Designing a nanobody against glycine cleavage system H protein

The starting design was a 124-residue nanobody (VHH), modelled against a patch of strands and loops on glycine cleavage system H protein.

Target sequence: MALRVLSQTLRARALKSATPAAWRATSQRPAGLAFFSTKYTPQHEYVTLNGKEGTIGITDFAQNSLGDVVYVDLPSVGDKFAKGDVFGAVESVKAASDVYTPAAGTVTAVNEDLAESPNLVNDEAMTGGWFIKLELDDVSDLDDLLDEAAYKEHCENEEH

Starting nanobody: EVQLLESGGGEVQPGGSLRLSCAASGFTVSEWLMSWYRQAPGKQREWVSTILPGGKLVYAESVKGRFTISRDNAKNTLYLQMSSLRAEDTAVYYCATRDLRERLRGGGRVEEYWGQGTLVTVKP

In silico complex, binder last:
Amino acid sequence: MALRVLSQTLRARALKSATPAAWRATSQRPAGLAFFSTKYTPQHEYVTLNGKEGTIGITDFAQNSLGDVVYVDLPSVGDKFAKGDVFGAVESVKAASDVYTPAAGTVTAVNEDLAESPNLVNDEAMTGGWFIKLELDDVSDLDDLLDEAAYKEHCENEEH
Amino acid sequence: EVQLLESGGGEVQPGGSLRLSCAASGFTVSEWLMSWYRQAPGKQREWVSTILPGGKLVYAESVKGRFTISRDNAKNTLYLQMSSLRAEDTAVYYCATRDLRERLRGGGRVEEYWGQGTLVTVKP
Repeated sequence: MALRVLSQTLRARALKSATPAAWRATSQRPAGLAFFSTKYTPQHEYVTLNGKEGTIGITDFAQNSLGDVVYVDLPSVGDKFAKGDVFGAVESVKAASDVYTPAAGTVTAVNEDLAESPNLVNDEAMTGGWFIKLELDDVSDLDDLLDEAAYKEHCENEEH
Repeated sequence: EVQLLESGGGEVQPGGSLRLSCAASGFTVSEWLMSWYRQAPGKQREWVSTILPGGKLVYAESVKGRFTISRDNAKNTLYLQMSSLRAEDTAVYYCATRDLRERLRGGGRVEEYWGQGTLVTVKP
């Protein structure tokens, strides 16, 4: 009994001192921000992961290379794709490109704004210009993709 | 069968003008995206100008203000009016088209069609 009471008293004081653990966890996270990771393909698609949902589009590098986007062909909600499948296409005033999914999954959303405003791909590539949201079958599909630093190096090499 | 035939190329002095034509068959020029490209000796092919089905005109920065793309729907012909020509405009000019309304899912691309080209030479 005495050892348990002493241990609880010391742990209670240590717990008050270790209440910083809750403070550390709270103070180490930005309030109200979601934590996203973004990965890239060498073909200039991006995927921004939130849980098992990936938001997929093309990068600023890709849209600059394409020029003014005039049409985007996108799949339907419920469509299923394997990693590396073509899921859509981008047409510009000077070029056309297939768009490949970085991961296997099922389409949960399609950006309907691109039908009326394909210029969002140019103006807001990483934000309002997204193409699809995909529920990933396995988030480990992203493990072999480029992070931001590797992607930036890839783009620098392609400019030569 | 889609066919594009460029004409109107030739030699011109700096500051001169030339009009290129692209006679089209197998489709209606107002319904498809129509473009001009060019390829100078030893260089990669570069985009020059596009006219969209709705009539919007877009130009490469290097030709803006000097070149005008247009089409004649009655003759099913695309034009490029070139003015203020410079030595760096010397190239083979190609007409090309895409049908934006046709798209193949599952790895298909919109089919591109190209003419054989017409040579423009701007002499010193």

Numbering runs sequentially along each chain, not by an antibody scheme, and residues belong to the nanobody unless labelled as the target's. The framework and CDR2 cradled the target's Val93–Lys94 loop: Tyr37 and Thr50 hydrogen-bonded to its backbone, while Trp47, Thr50 and Val58 packed around it. Leu52 rested on target Val70. In CDR3, Arg98 formed a salt bridge with target Glu91 and hydrogen bonds to the backbone of target Ser92 and Ala95. Leu100 and Val110 also lay against target Glu91, and Arg103 paired with target Asp73.

All structures and effects described here are model predictions, untested by experiment. Each round added mutations to the best design so far, called the template.

1. R98Y/L100W/R103K/R105Y weakened predicted binding and was not kept. The variant could not be placed reliably, so its contacts were unknown. Tyrosine at 98 could not reproduce the arginine's salt bridge to target Glu91, a plausible cost, although the bulky tryptophan at 100 may also have fitted poorly beside that glutamate.

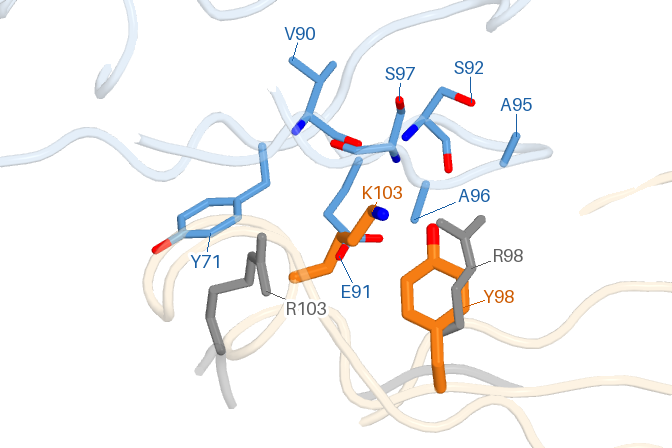
R98Y and R103K near target Tyr71, Glu91 and Ser92, with old side chains gray, new ones orange and target residues blue. Here and below, any dashes link polar atoms that lie close in one sampled model; the text follows the consensus of the predictions, so the two can differ.

2. L100V/G106D gave a large predicted gain and became the template. The shorter Val100 touched target Tyr71 as well as Glu91, while position 106 made no lasting contact before or after. The nanobody shifted, letting Val110 pack against target Asp98 and hydrogen-bond to it through its own backbone. Arg98 traded its hydrogen bond to target Ala95 for packing on target Ala96. The smaller side chain may have let CDR3 settle better, but neither mutation was tried alone.

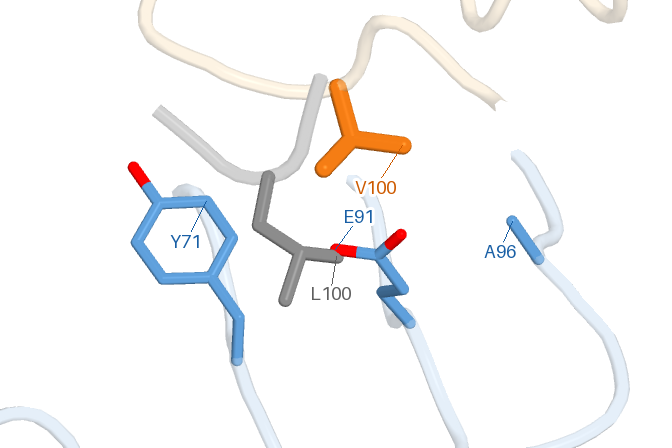
L100V beside target Tyr71, Glu91 and Ala96.

3. L104R/V110S was computed to be strongly unfavorable, and the template stood. Leu104 had lain against target Asp73 and Gly88, and Val110 along the target strand from Ala96 to Asp98. Making both side chains polar may have sacrificed that packing, though no dependable structure emerged to show it.

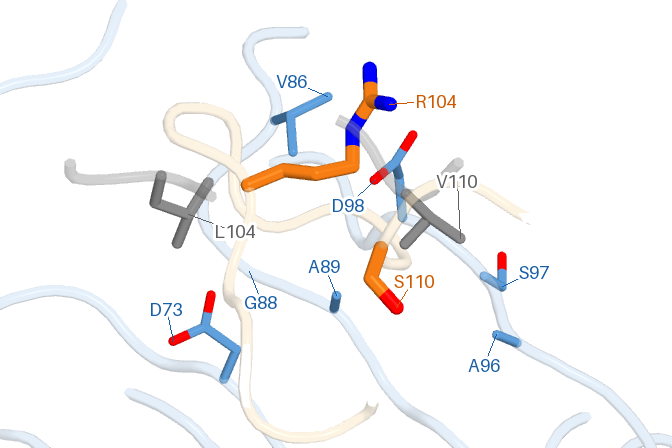
L104R and V110S with target Asp73, Gly88, Ala96, Ser97 and Asp98.

4. With S35R/R103K, computed binding went down, and the pair was dropped. In CDR1, Ser35 had only grazed target Val93, whereas Arg35 formed a salt bridge with target Glu91 and bonded to the backbone of target Ser92 and Val93. Lys103 packed against target Asp73. However, the nanobody moved, and Arg98 lost its contacts with target Ser92, Ala95 and Ala96. The two arginines may have competed for one site, so that new contacts came at the expense of old ones.

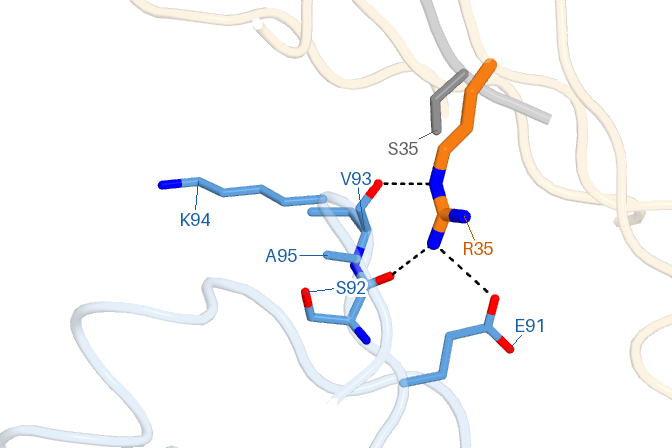
S35R beside the target segment from Glu91 to Ala95.

5. V100I/R103Y brought a large predicted loss and was discarded. Val100 had fitted against target Tyr71 and Glu91, while Arg103 had just brushed target Asp73. The variant's placement was uncertain, leaving extra bulk at 100 and the loss of a positive charge near an acidic surface as possible explanations.

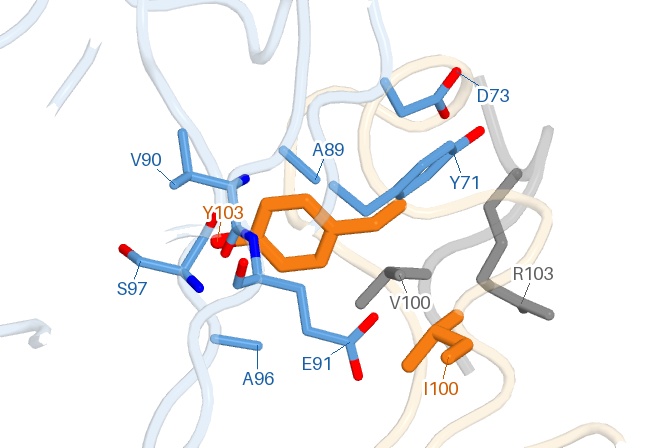
V100I and R103Y near target Tyr71, Asp73 and Glu91.

6. L52I/E102P/R105Y/V110L was predicted to stabilize the complex, and all four mutations were carried forward. In a shifted pose, Leu110 packed against target Tyr71 and Glu91, its backbone bonding to the latter, in place of valine's contacts with target Ala96 to Asp98. Pro102 met target Glu116 and may have stiffened CDR3. Ile52 and Tyr105 touched the target only lightly. Elsewhere, Lys56 gained a salt bridge to target Asp68, Leu33 reached target Val70, and Arg103 reached target Tyr71. The benefit could not be assigned to any one mutation.

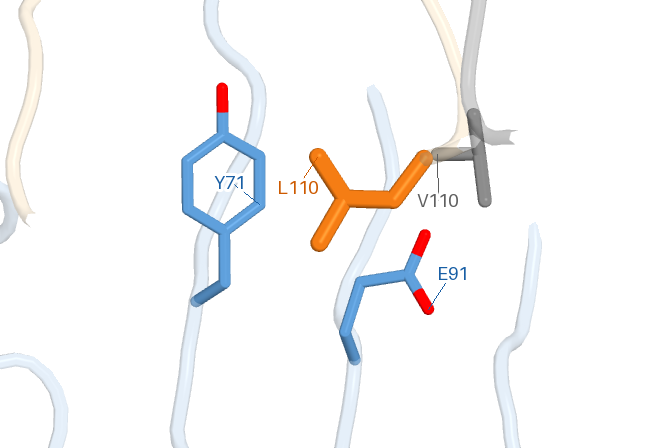
V110L with target Tyr71 and Glu91.

7. Predicted binding was much weaker with P102R/L110S, which was set aside. The mutations removed the proline ring resting on target Glu116 and the leucine side chain covering target Tyr71 and Glu91. A looser loop or lost packing could have been responsible, but the model found no convincing arrangement to inspect.

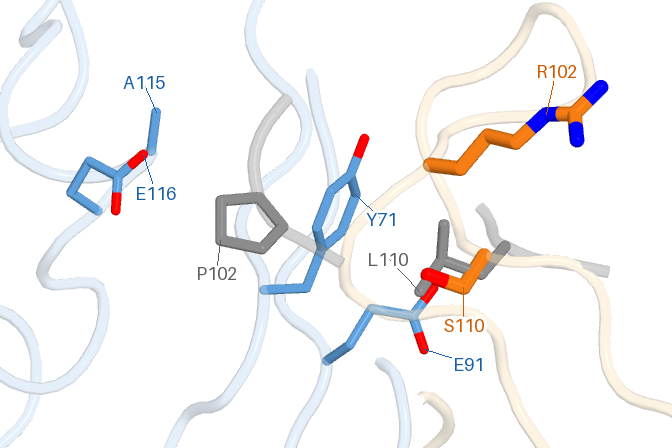
P102R and L110S with target Tyr71, Glu91, Ala115 and Glu116.

8. V100I/R103E was computed to be unfavorable, leaving the template unchanged. Ile100 kept valine's contact with target Val70 but lost target Tyr71, and Glu103 also let go of that ring. Pro102 parted from target Glu116, and the Gly107 backbone lost its bond to target Asp73. Reversing a charge near the target's Asp73 and Glu91 may have pushed the loop away.

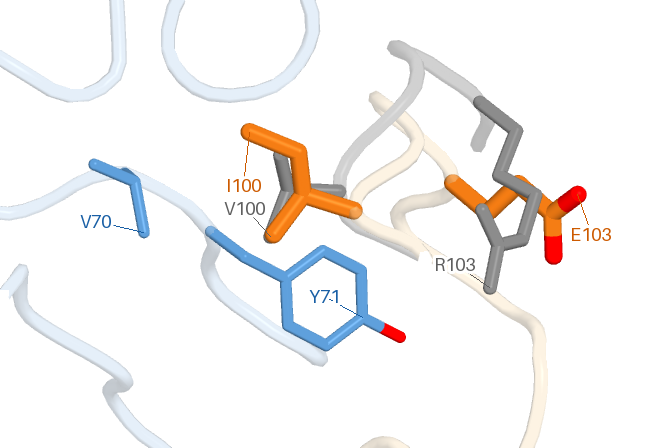
V100I and R103E beside target Val70 and Tyr71.

9. D106G/L110S strengthened predicted binding and became the template. Asp106 had hardly engaged target Asp73, but the restored glycine made backbone hydrogen bonds with target Asp73 and Leu74. Ser110 replaced leucine's packing with an additional hydrogen bond to target Glu91. Tyr105 now bonded to the backbone of target Asn111 and Ala115, and Arg103 to target Tyr71. Glycine's flexibility and lack of charge plausibly let the loop approach more closely. The result also showed that serine at 110, part of two earlier losses, could be accommodated in this setting.

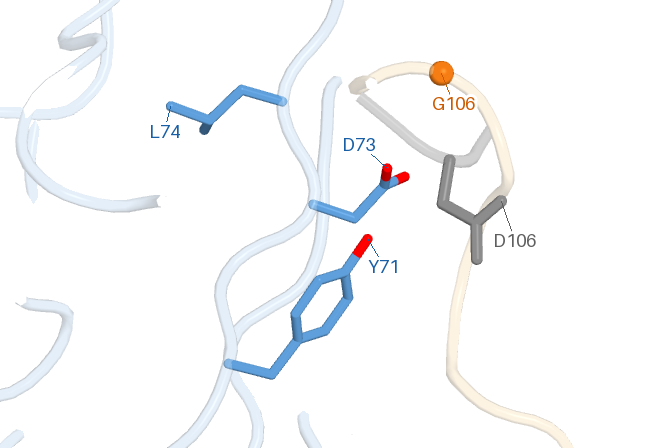
D106G next to target Tyr71, Asp73 and Leu74.

10. V100L/Y105R left predicted binding about the same, so the template was retained. Tyr105 had nestled among target Leu74, Val110, Glu112 and Ala115. Arg105 instead formed a salt bridge with target Glu112 and bonded to the backbone of target Pro75. Leu100 kept target Val70 but lost target Tyr71, while Arg103 gained a salt bridge to target Glu91. The new polar contacts seemed roughly to offset what was lost.

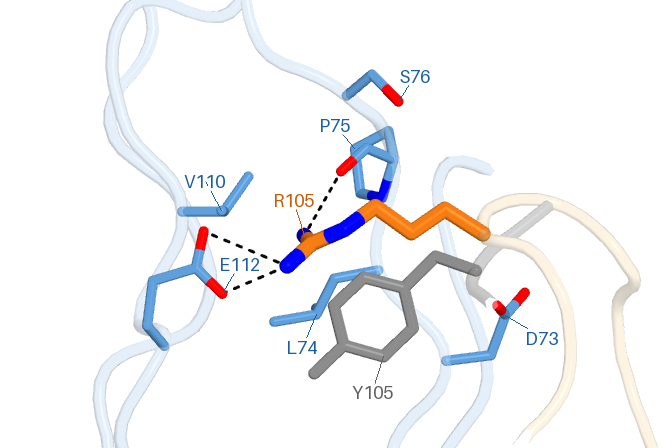
Y105R among target Leu74, Pro75, Val110 and Glu112.

11. R98H/G106S was predicted to destabilize the complex severely and went no further. No trustworthy pose was obtained. Histidine, shorter and mostly neutral, was unlikely to match Arg98's hold on target Glu91 and Ser92. A side chain at 106 may also have disturbed the backbone bonds to target Asp73 and Leu74.

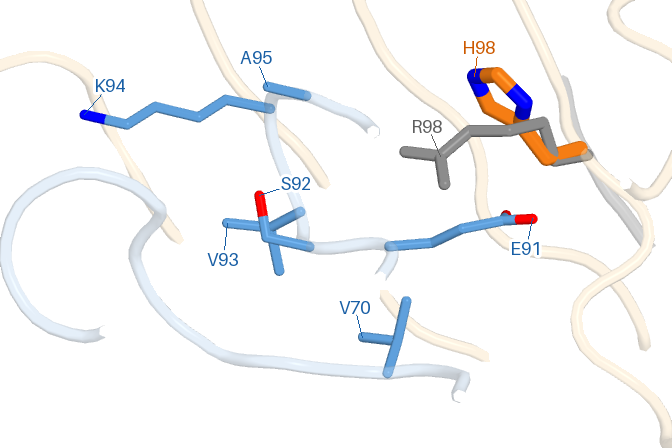
R98H near target Glu91, Ser92 and Val93.

12. Computed binding fell sharply with P102V/R109F, and neither mutation was kept. Pro102 had rested on target Ala115 and Glu116. Arg109 had run along target Ala96 and Ser97 to form a salt bridge with target Asp98. Phenylalanine could offer packing but no charge pairing, a possible cause of the loss, although the variant's geometry remained unresolved.

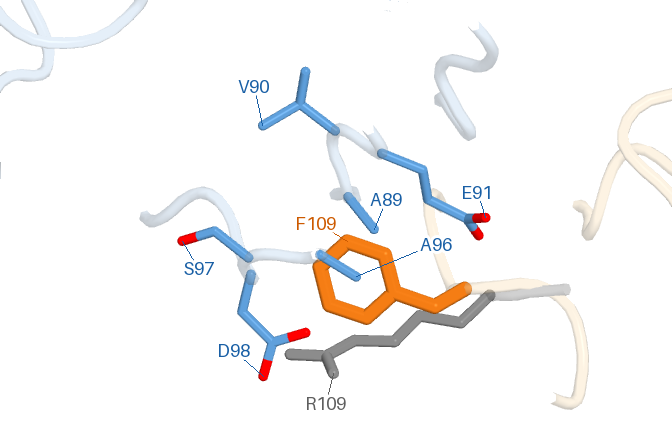
R109F with target Ala96, Ser97 and Asp98.

13. L104R/S110L was computed to be favorable and became the template. Leu110 gave up serine's side-chain hydrogen bond to target Glu91, kept the backbone one, and recovered packing on target Tyr71 and Glu91. Position 104 stayed peripheral, now skimming target Asp73 instead of Tyr71. The Gly108 backbone gained a bond to target Tyr71, while Arg103 lost its bond and Val100 its packing there. Better cover of that ring and a positive charge near the aspartate may both have helped.

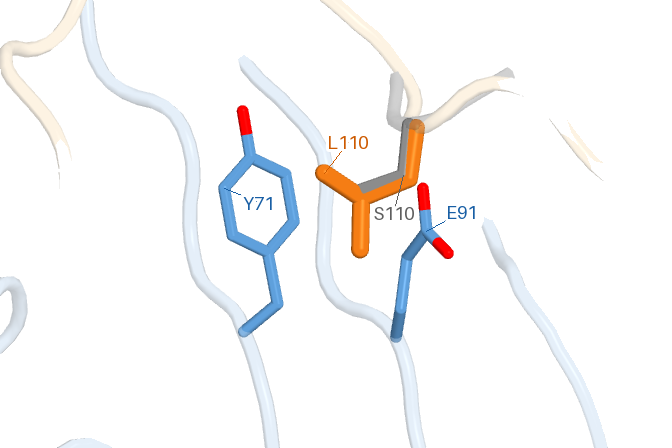
S110L beside target Tyr71 and Glu91.

14. G107L/R109N produced a large predicted loss and was rejected. The nanobody had no well-defined position on the target. Asparagine lacked the reach and charge that had linked Arg109 to target Asp98, and leucine may have hindered the turn in which Gly107 bonded to target Asp73.

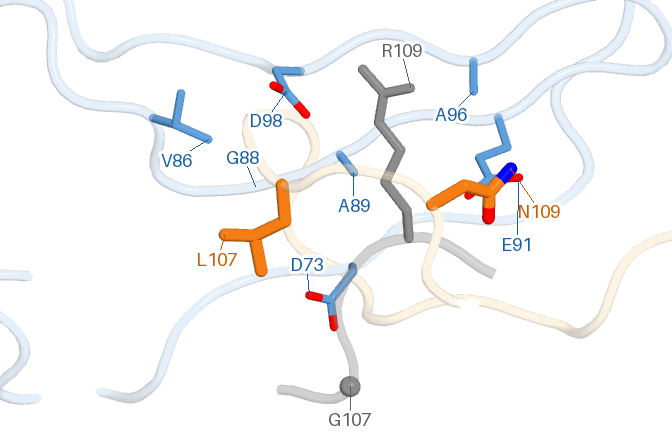
G107L and R109N near target Asp73, Ala96 and Asp98.

15. V100L/P102R/Y105R/L110I made predicted binding much weaker, and the template stayed. Neither new arginine held on to the target, so proline's contact with target Glu116 and tyrosine's whole network disappeared. In the altered pose, Leu100 lay on target Glu91 instead of Val70, and Ile110 on target Ala96 and Ser97. Because V100L/Y105R had been neutral in round 10, suspicion fell on the changes at 102 and 110, though the template had also changed since then.

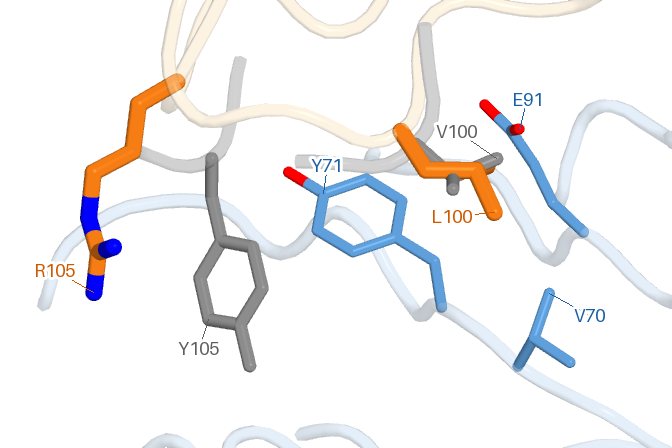
V100L and Y105R with target Val70, Tyr71 and Glu91.

16. R103F/R109W was computed to be highly unfavorable and was not adopted. Arg103 had leaned on target Tyr71, and Arg109 had paired with target Asp98. No reliable complex was modelled, but exchanging two flexible cations for rigid aromatic groups probably suited this acidic surface poorly.

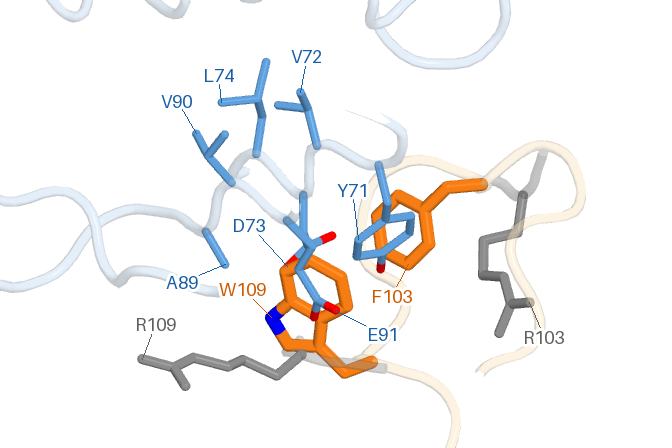
R103F and R109W near target Tyr71, Asp73 and Glu91.

17. With V100I/R109E, computed binding dropped steeply, and the template was kept. Glu109 made no stable contact, consistent with repulsion from target Asp98, the arginine's former partner. The pose changed: Ile100 sat on target Glu91 instead of Val70, while Pro102 and Arg103 left target Glu116 and Tyr71. Every replacement of Arg109 had accompanied a large loss, which suggested an important role without isolating it.

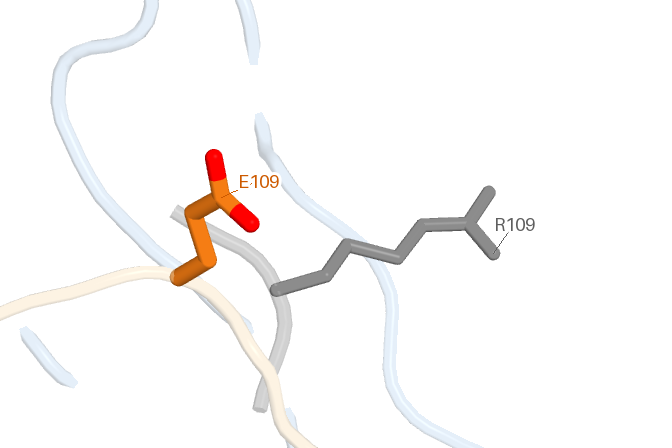
R109E, with no target residue near enough to be drawn.

18. S35L/R104H/G107K/L110Y was predicted to destabilize the complex greatly and was discarded. Leu35 remained marginal at target Val93, His104 had no persistent contact, and Lys107 preserved the backbone bond to target Asp73. Tyr110, however, left leucine's site on target Tyr71 and Glu91 for target Ala96 and Ser97. As the nanobody shifted, Leu33, Pro102 and Tyr105 lost packing on target Val70, Glu116 and Asp73, respectively. A poor fit for the large ring at 110 was one possible cause.

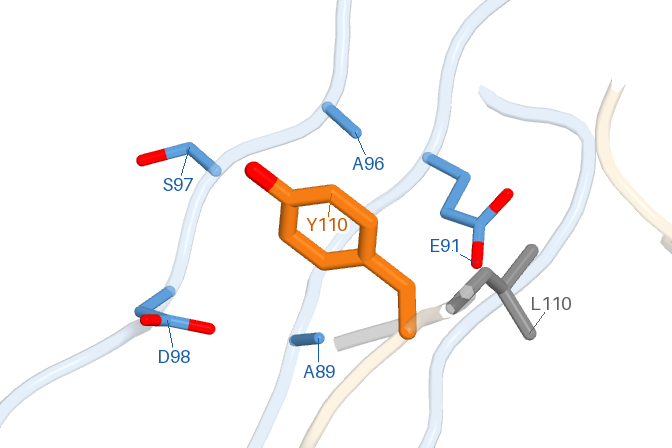
L110Y with target Glu91, Ala96 and Ser97.

The best design overall was the template from round 13, which differed from the start by L52I/L100V/E102P/L104R/R105Y/V110L. Its predicted binding was much stronger than the starting design's, and its interface was modelled with confidence.

Final nanobody: EVQLLESGGGEVQPGGSLRLSCAASGFTVSEWLMSWYRQAPGKQREWVSTIIPGGKLVYAESVKGRFTISRDNAKNTLYLQMSSLRAEDTAVYYCATRDVRPRRYGGGRLEEYWGQGTLVTVKP

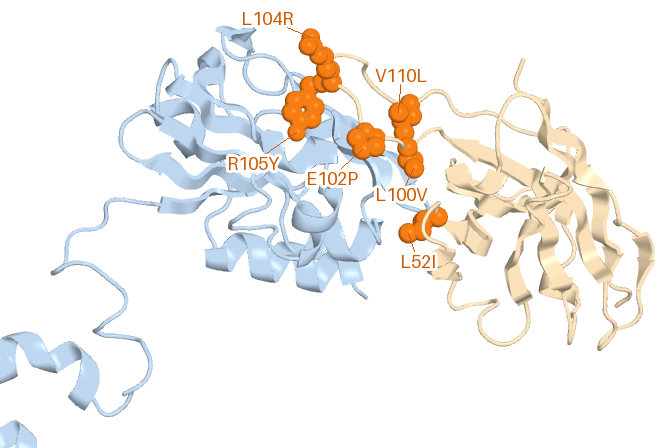
The whole final complex, with the target pale blue, the nanobody pale orange and side chains that differ from the start as orange spheres.

The predictions favored a binder that met this acidic surface with well-placed positive charges: Arg98 at target Glu91, Arg109 at target Asp98 and Lys56 at target Asp68. Tyr37, Trp47, Thr50 and Val58 held the target's Val93–Lys94 loop, though they were never varied. Aliphatic side chains suited the patch around target Val70 and Tyr71, with Leu33 and Val100 on the former, and Leu110 joining Arg103 on the latter. Pro102 and Tyr105 extended the interface to the target's Asn111–Glu116 stretch, and glycines at 106 to 108 brought backbone hydrogen bonds to target Tyr71 and Asp73.

The predictions disfavored variants that replaced Arg98, Arg103, Arg109 or Pro102, enlarged Ser35 or Gly107, or put isoleucine or an aromatic residue at 100 or 110. Since mutations always came in groups, these preferences were inferences from recurring patterns. Together they pointed to keeping the anchoring arginines, the glycine-rich turn and moderately sized hydrophobic side chains between them.